Interviewer: We begin with a 72-residue minibinder and its target, a bacterial core-binding (CB) domain-containing protein.

Target: MSPTELERYHRLYELHLTNLTLQGKRPATIDAYSRAVRRISEFFDRSPDTLSTTDLKNFFASLISTHSWSTVKLDRSGLQFFYCHTLNY

Starting design: SEEEEEDAEIARRFARFLLRALDDPSASKRETLRDFESAMRELERQGRLSPRLRDALEALRGIFEMLPGLDQ

How does it sit?

Designer: All structures and outcomes here are computed, with binding effects predicted by scoring modelled interfaces rather than measured. The binder's third helix lays A56 and L60 against the target's W69, A59 against K73, I63 against F60 and R76, and M66 against L79 and Q80. Further along, binder L67 meets target L56 and K57, and binder L70 meets target L56, Y83 and Y89. The first helix adds A11 on target W69, and L19, L22 and D23 around target K57. Binder D71, in a loop, hydrogen-bonds to target T53.

Interviewer: The first trial changes A to F at position 56, A to Q at 59 and I to D at 63. What happens?

Designer: It is expected to be a much weaker binder, and no reliable pose emerges. Putting a charge against the target's F60 could be costly, as could crowding its W69, but the three changes cannot be separated. The starting design remains our template, the best so far.

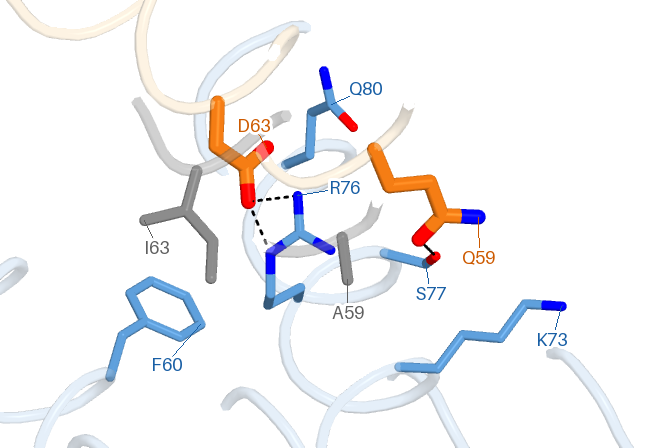
I to D at position 63 and A to Q at 59 near target F60, K73 and R76, with old side chains gray, new ones orange and target residues blue. Only one of the repeated predictions is pictured each time, with dashes for its possible hydrogen bonds; a bond that most other predictions lack is treated as absent in the text.

Interviewer: What about G to Q at position 62?

Designer: The prediction is about level. Glycine only grazes the target's R76, while glutamine lies against it and forms a hydrogen bond. That bond may merely replace one with water. The template keeps glycine.

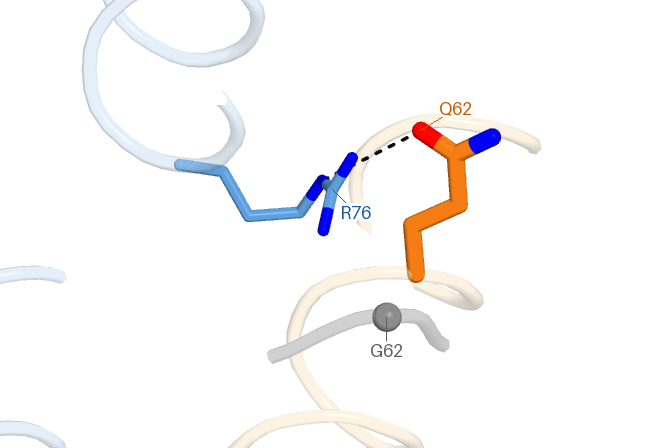
G to Q at position 62, beside target R76.

Interviewer: And M to A at position 66?

Designer: That comes out far behind in the prediction, without a dependable pose. Methionine reaches the target's L79 and Q80, and alanine is probably too short to cover that patch.

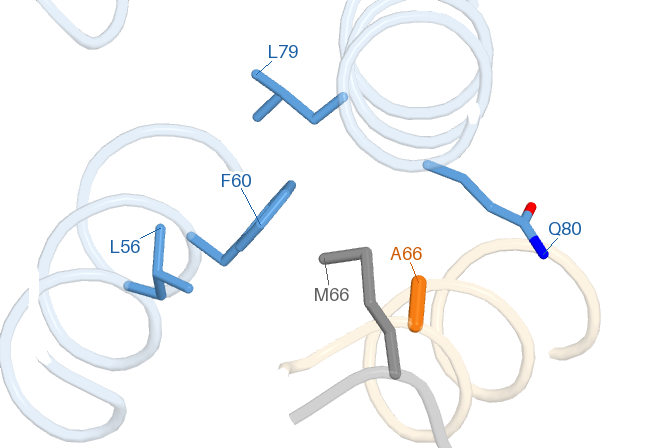
M to A at position 66, with target L56, F60, L79 and Q80.

Interviewer: How does I to M at position 63 fare?

Designer: It is a poorer predicted binder, and its placement is uncertain. Isoleucine rests on the target's F60 and R76. Methionine is also nonpolar, so the compact, branched shape may matter. Isoleucine stays.

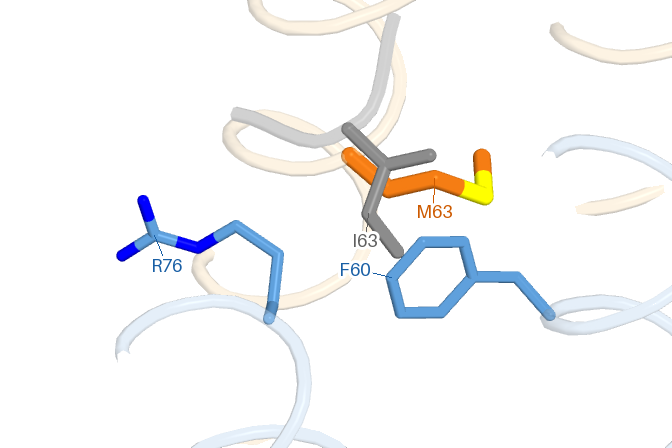
I to M at position 63, facing target F60 and R76.

Interviewer: Next is M to W at position 66.

Designer: This is expected to be a much stronger binder, and it becomes the template. Tryptophan keeps methionine's contacts with target L79 and Q80 and adds F60, R76 and Y83. Its broad ring seems to fill a hollow lined by aromatic rings and the nonpolar stems of polar side chains. Binder D23 also settles against target K57.

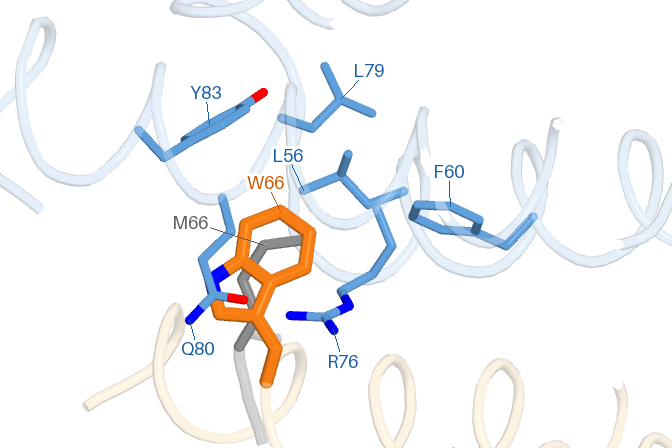
M to W at position 66, among target F60, R76, L79, Q80 and Y83.

Interviewer: Over on the first helix, what does L to Y at position 19 do?

Designer: It is about equal by the score. In this template, leucine touches the target's A61. Tyrosine contacts both K57 and A61 and hydrogen-bonds to their backbone. However, binder D23, L60 and L70 lose packing against target K57, I64 and Y83 respectively, which may cancel the gain. Leucine is kept.

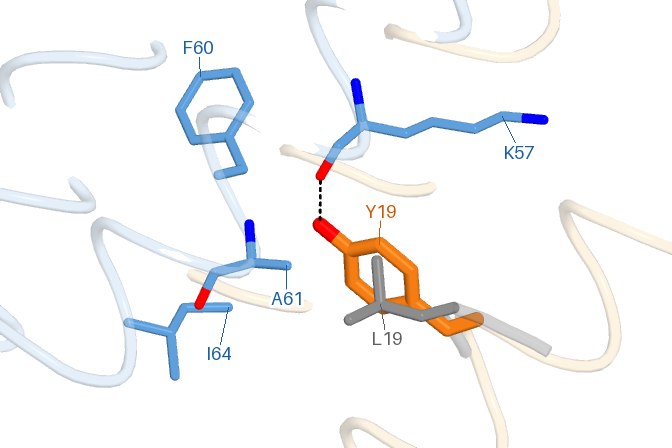
L to Y at position 19, near target K57 and A61.

Interviewer: And D to Q at position 23?

Designer: Predicted binding hardly moves, so the template stands. Aspartate's salt bridge to target K57 disappears, and glutamine finds no lasting partner. Binder L22 gains a backbone hydrogen bond to that lysine, which might compensate.

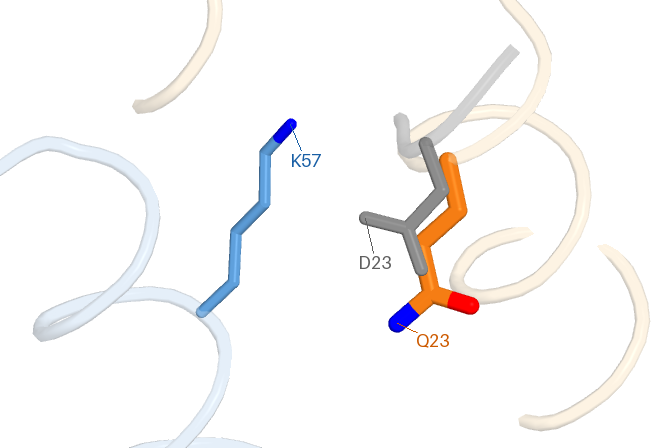
D to Q at position 23, next to target K57.

Interviewer: What follows from W to F at position 66?

Designer: The variant is inferior by the score. Phenylalanine retains target F60, R76, L79 and Q80 but trades Y83 for L56, while binder L70 shifts from target Y89 to L56. The larger ring apparently spans this hollow better, so tryptophan stays.

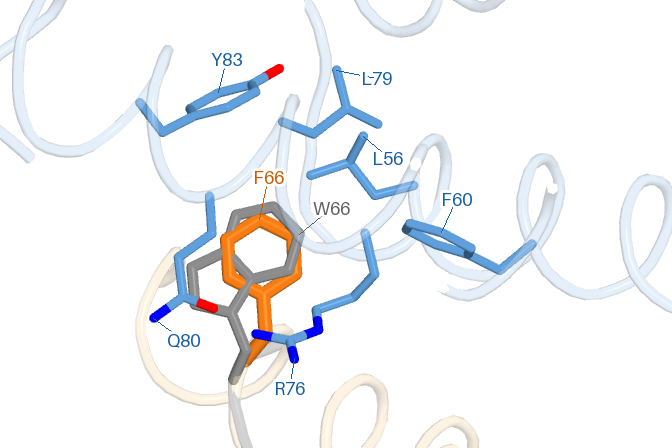
W to F at position 66, with target L56, F60, R76, L79, Q80 and Y83.

Interviewer: Now take A to F at position 15, D to E at 23 and A to L at 56.

Designer: Together they give a far poorer predicted binder, and are dropped. Alanine 15 only skims target I64, whereas phenylalanine reaches F60, A61 and I64. Glutamate keeps the salt bridge to target K57 without the packing, and leucine still meets target W69. Binder L60 loses target I64, and binder L70 gains target L56. Crowding is possible, but these contacts do not explain so large a fall.

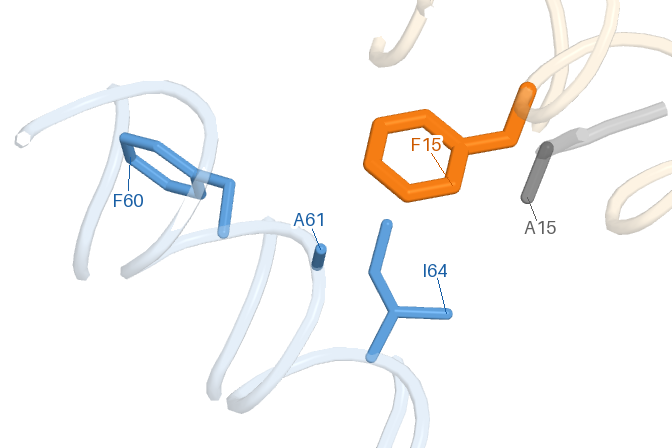
A to F at position 15, against target F60, A61 and I64.

Interviewer: What of A to G at position 59, L to M at 67 and D to G at 71?

Designer: That set is far inferior by the score, and the template is unchanged. Position 59 loses target K73, and position 71 loses its hold on target T53. Methionine keeps leucine's partners, target L56, K57 and F60, and binder D55 gains a salt bridge to target K73. Lost contacts and the flexibility of two glycines could both contribute.

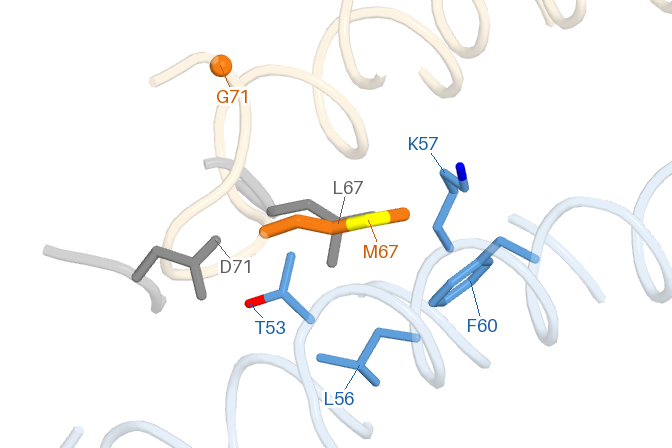
L to M at position 67 and D to G at 71, near target T53, L56, K57 and F60.

Interviewer: Then comes G to P at position 62, L to S at 67 and L to Y at 70.

Designer: This is expected to be a much weaker binder, with no trustworthy pose, so none is kept. Proline can disrupt a helix, serine removes nonpolar bulk from target L56, K57 and F60, and tyrosine may not fit where leucine meets target Y83 and Y89. Any of these could be responsible.

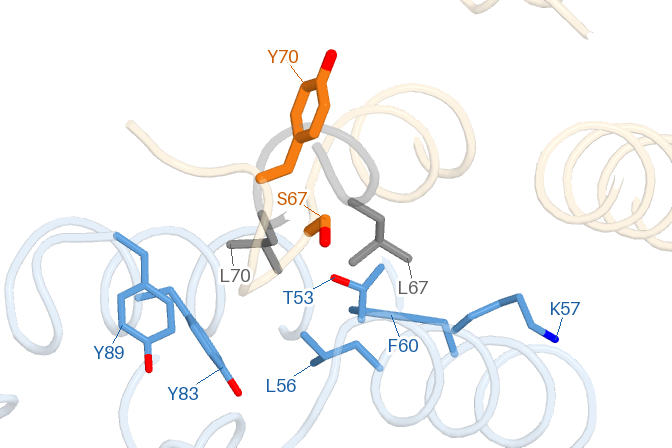
L to S at position 67 and L to Y at 70, overlaid on the earlier design's pose, with target L56, K57, F60, Y83 and Y89.

Interviewer: How about A to Q at position 15, L to F at 19 and D to Q at 71?

Designer: The combination comes out ahead in the prediction and becomes the template. Q15 makes fuller contact with target I64, F19 covers target K57 as well as A61, and Q71 touches target T53 without the old hydrogen bond. Binder D55 pairs with target K73 and A59 reaches target W69, though binder A11 leaves W69 and L60 leaves I64. Better coverage by the first helix may help, but no change earns the credit alone.

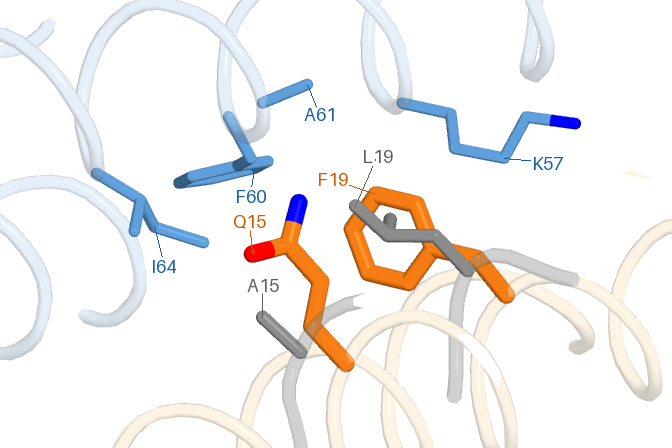
L to F at position 19 and A to Q at 15, along target K57, F60, A61 and I64.

Interviewer: What does D to E at position 23 do by itself?

Designer: It is essentially tied in the prediction. Both acids lie against target K57 and form the salt bridge, so the extra length seems immaterial. Aspartate stays.

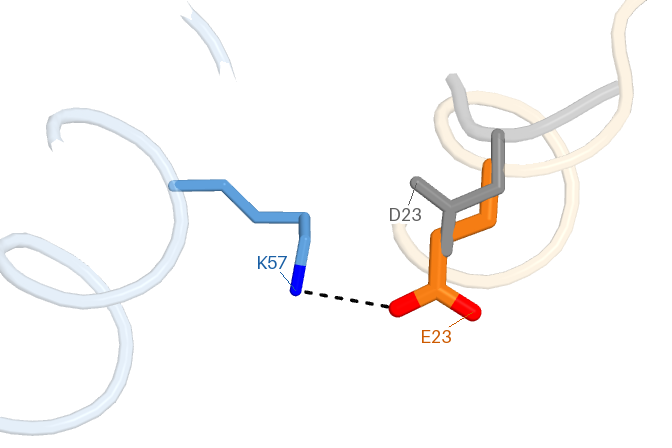
D to E at position 23, opposite target K57.

Interviewer: And E to Q at position 3, D to L at 55 and A to T at 59?

Designer: That makes a better predicted binder, and all three enter the template. Position 3 has no persistent target contact either way. L55 exchanges the salt bridge to target K73 for contact with W69, and T59 adds target V72 to alanine's W69 and K73. More nonpolar cover around the target's tryptophan is a plausible cause, though the changes are not isolated.

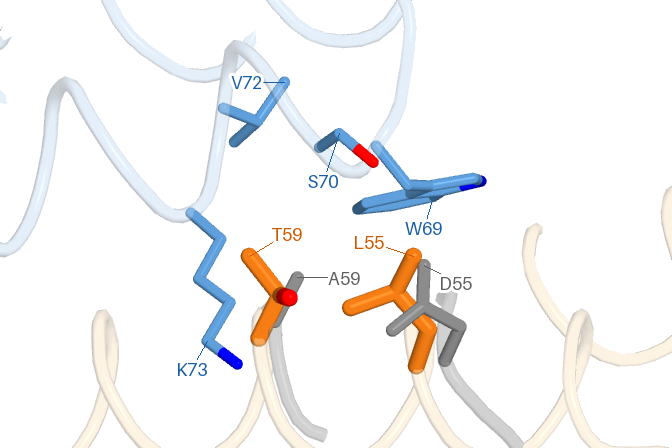
A to T at position 59 and D to L at 55, by target W69, V72 and K73.

Interviewer: Consider F to W at position 19, L to F at 60 and L to M at 67.

Designer: The result falls far behind in the prediction and is set aside. W19 keeps target K57 but loses A61, binder F60 adds target I64 to W69, and M67 keeps target L56 and K57. Binder P68 gains contacts with target T53 and L56, yet T59 loses target W69 and L70 loses both target tyrosines. The added bulk may shift the third helix.

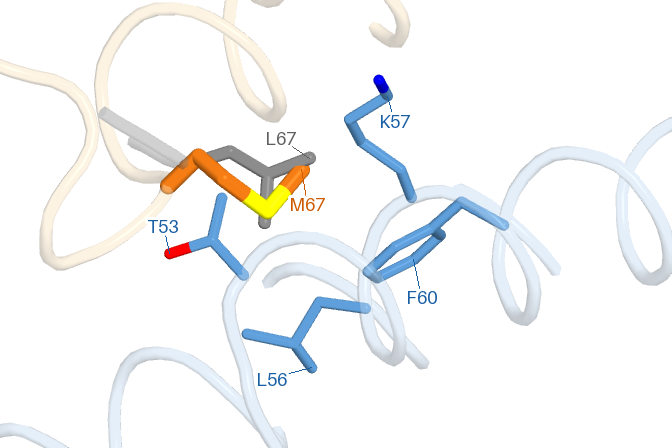
L to M at position 67, near target T53, L56, K57 and F60.

Interviewer: What about A to G at position 56?

Designer: It is about even by the score. Alanine rests on target W69 and glycine only brushes it, suggesting that this methyl group adds little. The template keeps alanine.

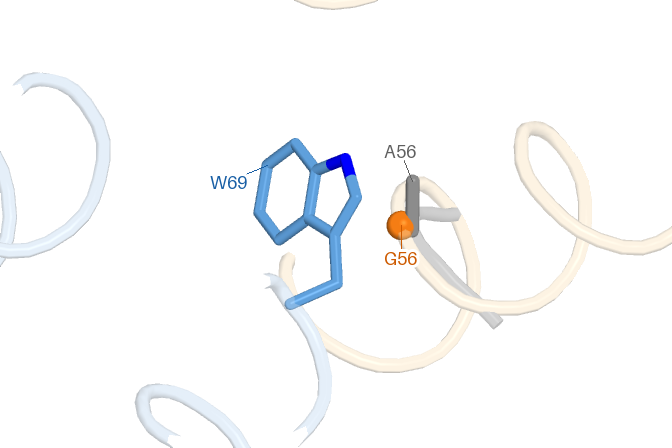
A to G at position 56, beside target W69.

Interviewer: Which design is best overall?

Designer: The template carrying Q3, Q15, F19, L55, T59, W66 and Q71. It is expected to be a much stronger binder than the start, and its interface is modelled with confidence.

Final design: SEQEEEDAEIARRFQRFLFRALDDPSASKRETLRDFESAMRELERQGRLSPRLRLALETLRGIFEWLPGLQQ

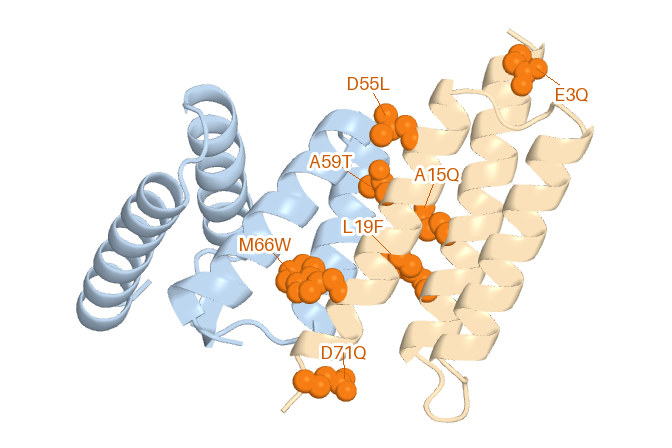
The whole final complex, with the target pale blue, the binder pale orange and side chains that differ from the start as orange spheres.

Interviewer: So what does this target want from a binder?

Designer: The predictions favor a closely fitted, mostly nonpolar helical face. The clearest preference is tryptophan at binder position 66, spanning target F60, R76, L79, Q80 and Y83, with branched isoleucine beside it at 63. On evidence from combined changes, they also favor leucines at 60, 67 and 70, L55 and T59 around target W69, Q15 on target I64, and F19 across target K57 and A61.

Added hydrogen bonds from positions 19 and 62 bring no clear predicted gain, and the salt bridge from 23 appears dispensable. The predictions argue against smaller side chains at 66 and methionine at 63. More tentatively, avoid a charge at 63, proline within the third helix, and bulky rings at 15, 56 or 60, each seen only alongside other changes.